The target is a PepSY domain-containing protein from Stappiaceae.

Target sequence: MTHSKTCRSVQTGLLASSILIGTGAVAIAQIQTGDTVGTSVSQIAHKLETSGYDIREIEVKNNRIEVDVLLDGTKLEIKVDPRSGEVIRVEID

Starting binder sequence: QNFFFSYEQKQIAISNLEKMGFTDITPEEDGDTFIFEATRNGKRYFVKADKDGNIKAFQEESKLQ

Computed backbone of the complex, before any changes:
Amino acid sequence: MTHSKTCRSVQTGLLASSILIGTGAVAIAQIQTGDTVGTSVSQIAHKLETSGYDIREIEVKNNRIEVDVLLDGTKLEIKVDPRSGEVIRVEID
Amino acid sequence: QNFFFSYEQKQIAISNLEKMGFTDITPEEDGDTFIFEATRNGKRYFVKADKDGNIKAFQEESKLQ
Repeated sequence: MTHSKTCRSVQTGLLASSILIGTGAVAIAQIQTGDTVGTSVSQIAHKLETSGYDIREIEVKNNRIEVDVLLDGTKLEIKVDPRSGEVIRVEID
Repeated sequence: QNFFFSYEQKQIAISNLEKMGFTDITPEEDGDTFIFEATRNGKRYFVKADKDGNIKAFQEESKLQ
């Protein structure tokens, strides 16, 4: 069942499209393999920060940009292709 | 291998850091390193730049625990 932005909703059985409320929950856009985040440190940092990630480290290497982040207390490593700006891989630390 | 930054090269890197949203930017005082300390999004970072002022890495200072 999909949550909506409405704080409270009517019962689903009465309106077919109604949903029981998920209290204030907004799905945070999670960065996944294939997403475009940027080709520069600045672009990647901005994209991840606006998507709810806290950046612990970015490092530009020869064929990858490696990013260590926190999302909701979870440490993740994101690897980015510096030519395309696409996420190659996301790993939980 | 250490490279000397001139005053002008350091100012170029600082300007680029400011454009990226860094504040309170402090170059390392020993003169020939590519390292700065800077604040971004409420956090303090060590930042590495090249001689052209391109940012190559940054790492949150608390990560060095």

All structures and binding outcomes described here are computational predictions, and none comes from an assay.

The first mutant, F58W, is a poorer predicted binder than the starting design, which serves as the initial reference. Binder F58 lies on the fourth strand, where its backbone hydrogen-bonds to that of target I58 and its ring rests against target V41, A45, I55 and I58. Tryptophan keeps the backbone bond and most of this packing but loses target I55. The larger indole may fit less well into this hydrophobic patch between the target's helix and strand.

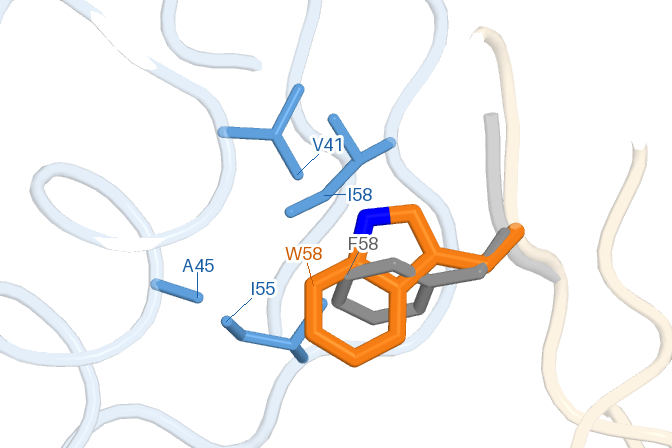
The binder swap F58W beside target V41, A45, I55 and I58, with the old side chain in gray, the new one in orange and the target's residues in blue. The close-ups each come from a single predicted structure, whose polar contacts are dashed; some don't hold up in repeat predictions, and the text doesn't count them.

K63S, in the binder's C-terminal tail, is predicted to be harmless. The lysine lies against target R56 and E57 and forms salt bridges with target E57 and D68, whereas serine only grazes R56. Those bridges evidently add little, perhaps because they are exposed to water and made from a flexible end. With no gain, the swap is not kept.

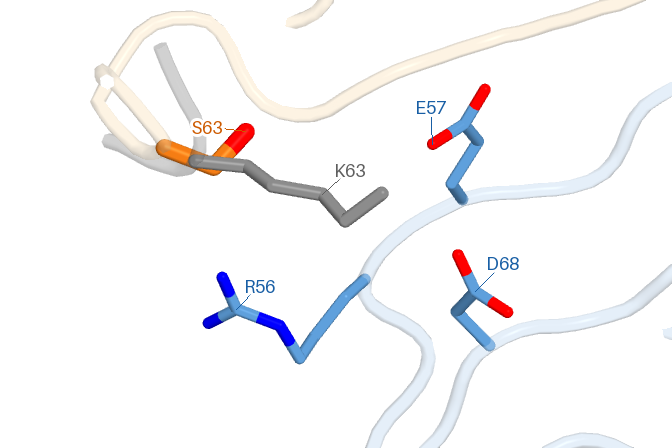
Binder K63S with target R56, E57 and D68.

Combining Y45R with F58A brings a large predicted loss. In the reference, Y45 on the binder's third strand hydrogen-bonds to the backbone of target I55, while F58 covers the hydrophobic patch. The mutant cannot be placed reliably on the target, so its contacts are unknown. Alanine would leave much of the patch uncovered and arginine would bring a charge to its edge, but the two effects cannot be separated.

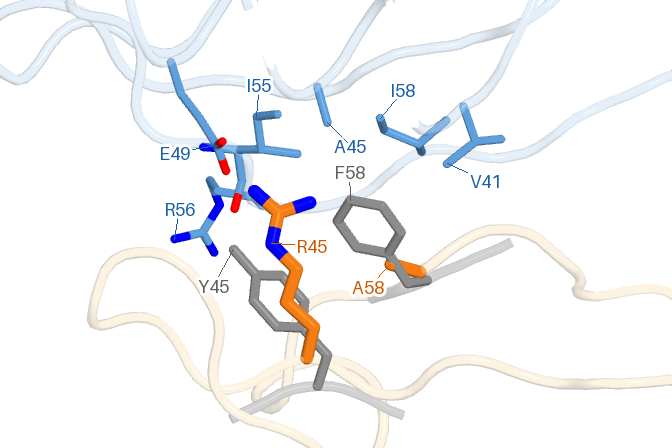
Binder Y45R and F58A laid onto the reference pose, with target V41, A45, E49, I55, R56 and I58.

The F58I mutant is a better predicted binder and becomes the reference. Isoleucine retains the backbone bond to target I58 and the packing on target V41 and I58, while giving up target A45 and I55. Meanwhile the binder's own I55, in a nearby loop, comes to rest on target V41. Taken with the tryptophan result, this suggests that fit matters more here than size. Isoleucine's branched shape also suits a β-strand and may steady the pairing with the target.

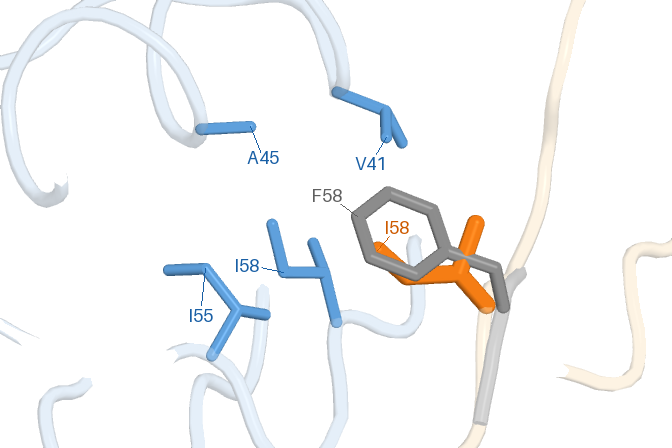
Binder F58I with target V41, A45, I55 and I58.

The pair R40P and K43E is strongly disfavored by the calculation. In the reference, R40 on the binder's second strand leans on target E49 and forms a salt bridge with it, and K43 on the third strand hydrogen-bonds to the backbone of target I55. The mutant yields no dependable model of the complex. Proline removes a positive charge and may distort the strand, while glutamate would put a negative charge near target D54. Either swap, or both, could be responsible.

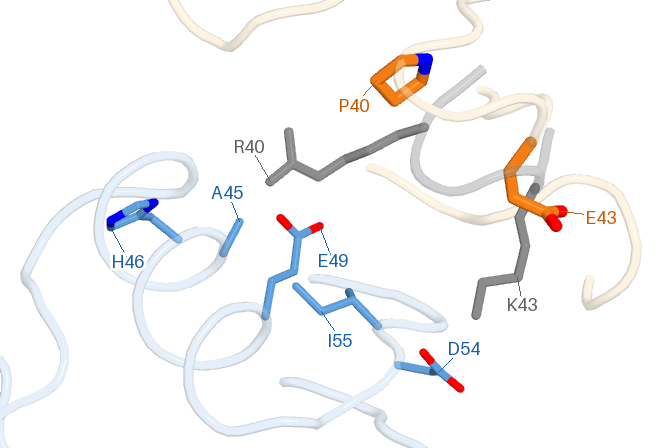
Binder R40P and K43E with target A45, H46, E49, D54 and I55.

R40E alone is predicted to diminish binding sharply. The arginine's salt bridge with helical E49 of the target can no longer form, and no convincing bound arrangement emerges. A carboxylate at this position would probably repel E49. Both mutants that remove R40 thus fare very badly, consistent with this charge pair anchoring the binder, although charge reversal is a harsher test than simple removal.

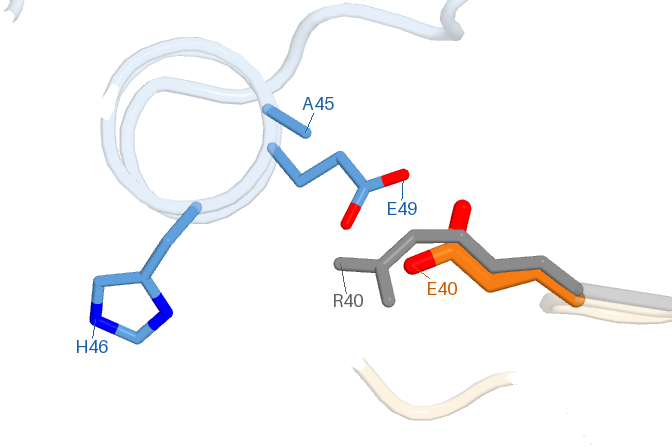
Binder R40E laid onto the reference pose, with target A45, H46 and E49.

With K56V, predicted binding is essentially unchanged, and the reference stands. K56, on the binder's fourth strand, makes a backbone hydrogen bond with target V60 and also lies against that residue. Valine preserves the bond but loses the packing, which suggests that this position contributes mainly through its backbone.

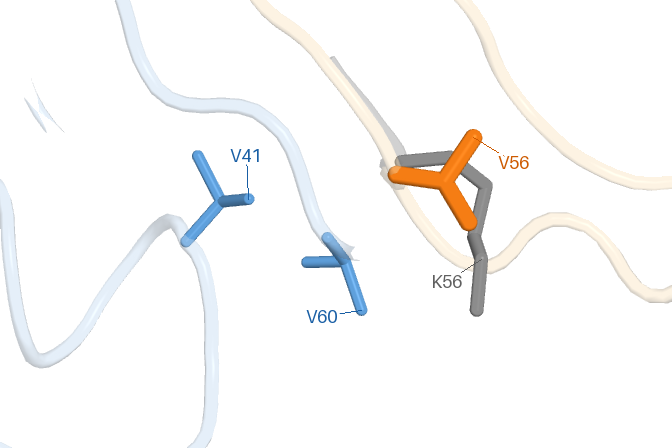
Binder K56V with target V41 and V60.

M20K, in the binder's first helix, is a predicted gain and is carried forward. Methionine touches V41 and S42 on the target's helix, and lysine keeps only S42. Losing a hydrophobic contact does not explain an improvement. A polar side chain may suit this edge of the interface, or extra positive charge may complement the acidic target, but no new salt bridge appears.

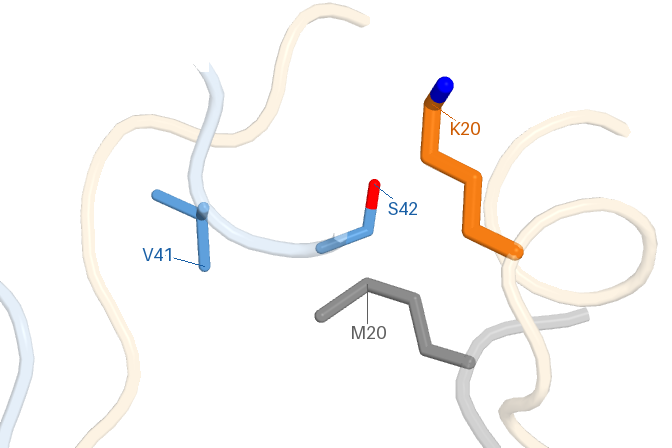
Binder M20K with target V41 and S42.

Together, I58L and Q59K make no appreciable difference to predicted binding, and neither is kept. Leucine reproduces isoleucine's packing on target V41 and I58 and its backbone bond to the latter. Lysine, next along the binder strand, lies against target E57 as glutamine does, without forming a salt bridge. Binder Y45 also gains a contact with target I55. Unless the two swaps offset each other, position 58 seems to accept either medium-sized aliphatic residue.

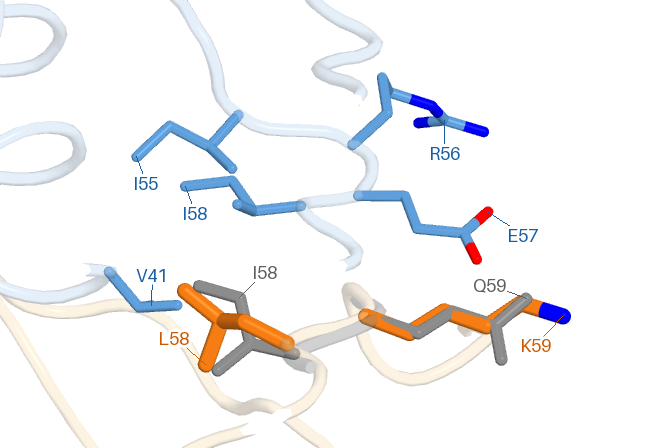
Binder I58L and Q59K with target V41, I55, R56, E57 and I58.

The calculation is indifferent to K63L. In the current reference, the tail lysine no longer makes any lasting contact with the target. Leucine settles against target R56, but with no predicted benefit, so lysine stays. As with serine, contacts made or lost at this position appear to matter little.

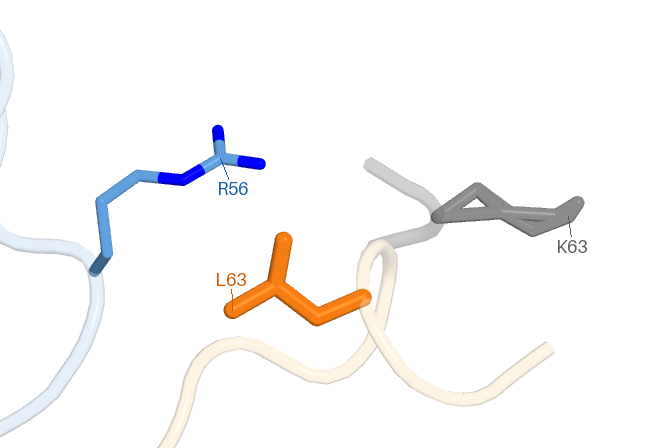
Binder K63L with target R56, the earlier binder being laid onto the new pose.

The double swap G53M and E60R is predicted to boost binding, and both enter the reference. Binder position 53 lies in a loop and makes no persistent target contact as either glycine or methionine. At position 60, on the fourth strand, arginine keeps the glutamate's backbone bond and packing with target R56. Elsewhere, binder R40 gains target A45 and binder Y45 gains target I55, while K43 loses its bond to the target I55 backbone and Q59 slips from target E57. Replacing an acid with a base near target D54 could be favorable, but neither swap is tested alone, so the credit cannot be assigned.

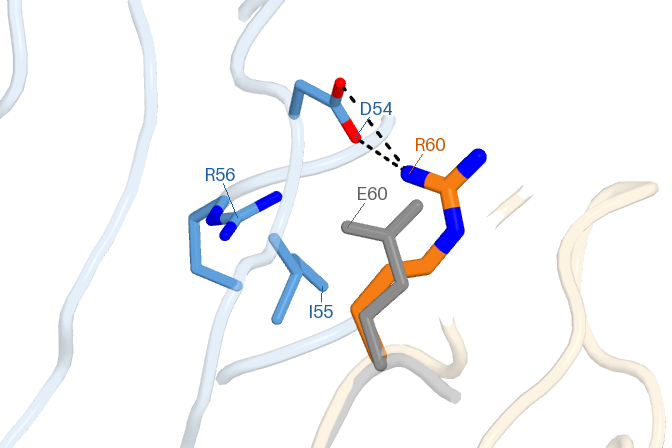
Binder E60R with target D54, I55 and R56.

P27V is favored by the calculation and is adopted as well. Neither proline nor valine at this position on the binder's first strand engages the target. The contacts shift modestly: binder K43 now rests on target D54, while K20 loses target S42 and K56 loses its packing on target V60. These shifts do not readily explain the gain. Valine has a backbone NH and a strong preference for β-structure, both of which proline lacks, so it may help by stabilizing the binder's own sheet.

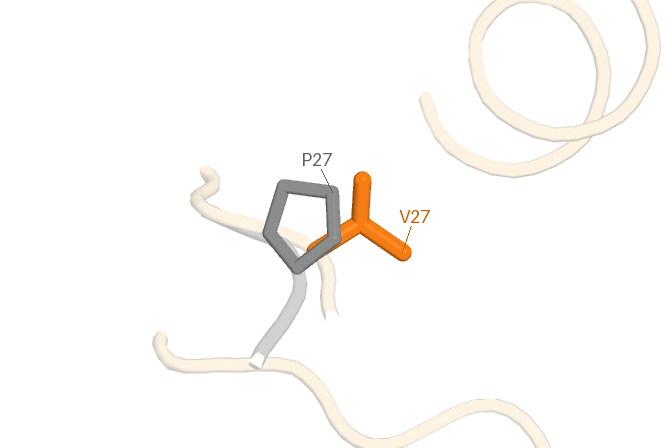
Binder P27V, with no target residue close enough to be drawn.

A mutant carrying K43R and I55Q is a far poorer predicted binder. In the reference, binder K43 lies against target D54 and binder I55 against target V41, but the mutant has no well-defined position on the target. Arginine conserves the charge at 43, whereas glutamine puts a polar amide where a hydrocarbon meets a valine. Chemistry makes I55Q the likelier cause, though this mutant alone cannot establish it.

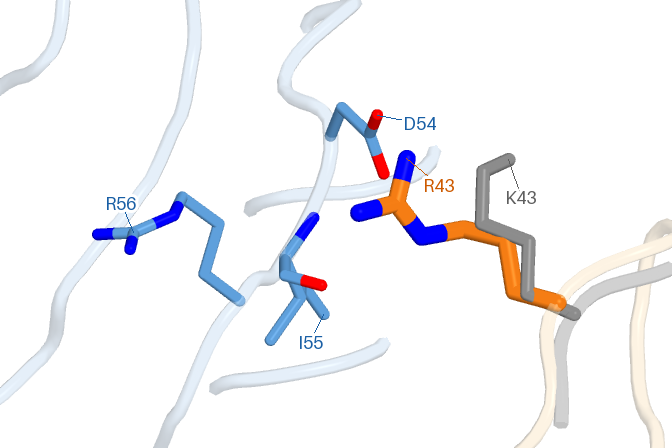
Binder K43R laid onto the reference pose, with target D54, I55 and R56.

Q59D is predicted to be very harmful. The glutamine, on the binder's fourth strand, only brushes target R56 and E57. Aspartate packs against R56 and forms both a salt bridge and a backbone bond with it, but it also comes close to the like charge of target D54, and the binder shifts. Binder K20 gains target V41 and V60, and R40 bonds to the backbone of target S42. However, the packing of binder R40, K43 and Y45 on target E49, D54 and I55, respectively, is lost. Repulsion and the altered strand pairing probably outweigh the new salt bridge.

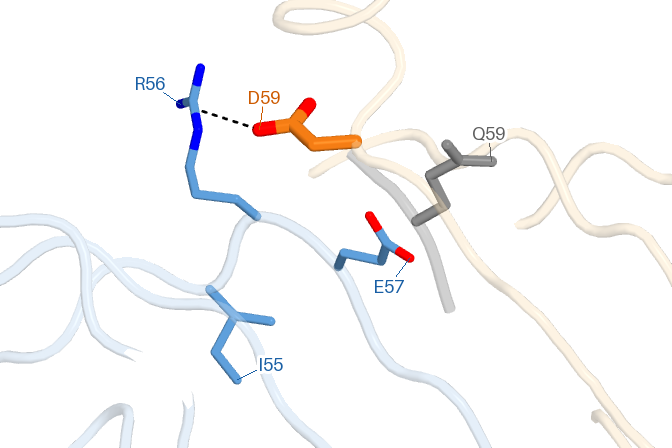
Binder Q59D with target I55, R56 and E57.

On its own, K43R is predicted to be neutral and is not retained. Arginine keeps the lysine's packing on target D54 and adds a salt bridge to it, while binder Q59 regains target E57. Either basic residue therefore appears to serve. Because the reference is the same as for the K43R and I55Q mutant, that large predicted loss points to I55Q, alone or in combination with the arginine.

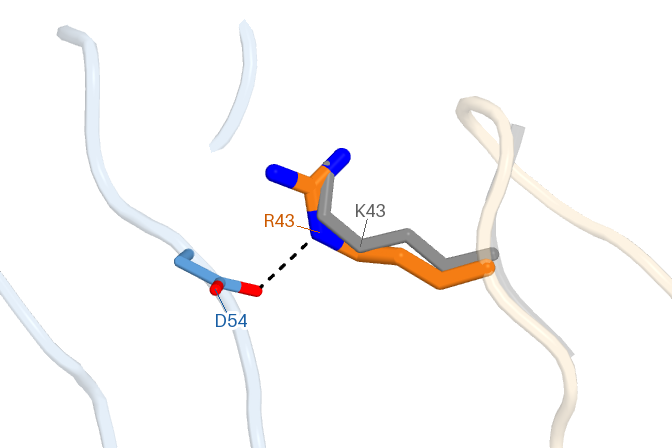
Binder K43R with target D54.

K56Y leaves predicted binding about where it is, and the reference is unchanged. Both lysine and tyrosine make the backbone hydrogen bond with target V60, and the ring adds no packing. Together with the valine mutant, this suggests that binder position 56 tolerates quite different side chains as long as the strands stay paired.

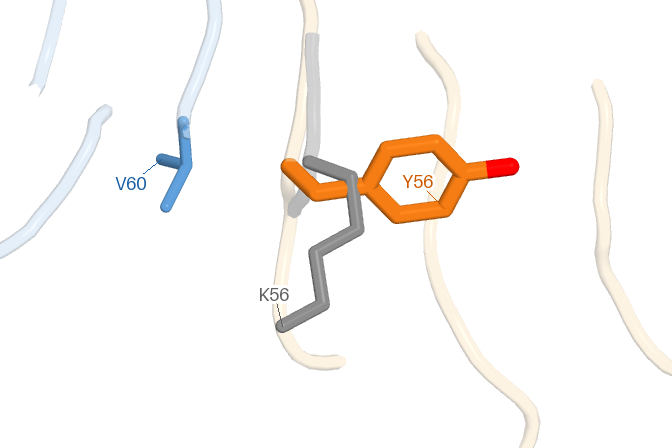
Binder K56Y with target V60.

The best design overall carries M20K, P27V, G53M, F58I and E60R. It is a far better predicted binder than the starting design, and its interface is modelled with confidence.

Final binder sequence: QNFFFSYEQKQIAISNLEKKGFTDITVEEDGDTFIFEATRNGKRYFVKADKDMNIKAIQRESKLQ

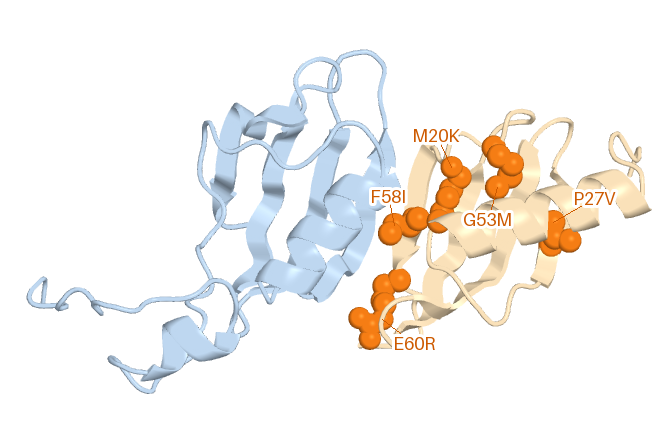
The final complex, with the target in pale blue, the binder in pale orange and the side chains that differ from the start as orange spheres.

The predictions favor a binder that pairs a strand with the target's own, through backbone bonds from binder positions 56, 58 and 60 to target V60, I58 and R56. Beside this pairing, the hydrophobic patch at target V41 and I58 is best served by a medium-sized aliphatic residue at binder 58, isoleucine or probably leucine, with a hydrophobic residue at binder 55 also covering V41. Binder Y45 adds packing on target I55. Basic side chains suit the acidic border: in the final model, binder R40 forms a salt bridge with target E49, binder R60 forms one with target D54, and binder K43 lies against that same aspartate. Lysine at binder 20 and valine at 27 are also favored, apparently indirectly, while the side chains at 56 and 63 matter little.

The calculation disfavors acidic residues at binder 40 and 59, tryptophan at 58 and, most likely, a polar residue at 55. An added salt bridge is not in itself a predicted gain, least of all when it comes with a shift away from these core contacts.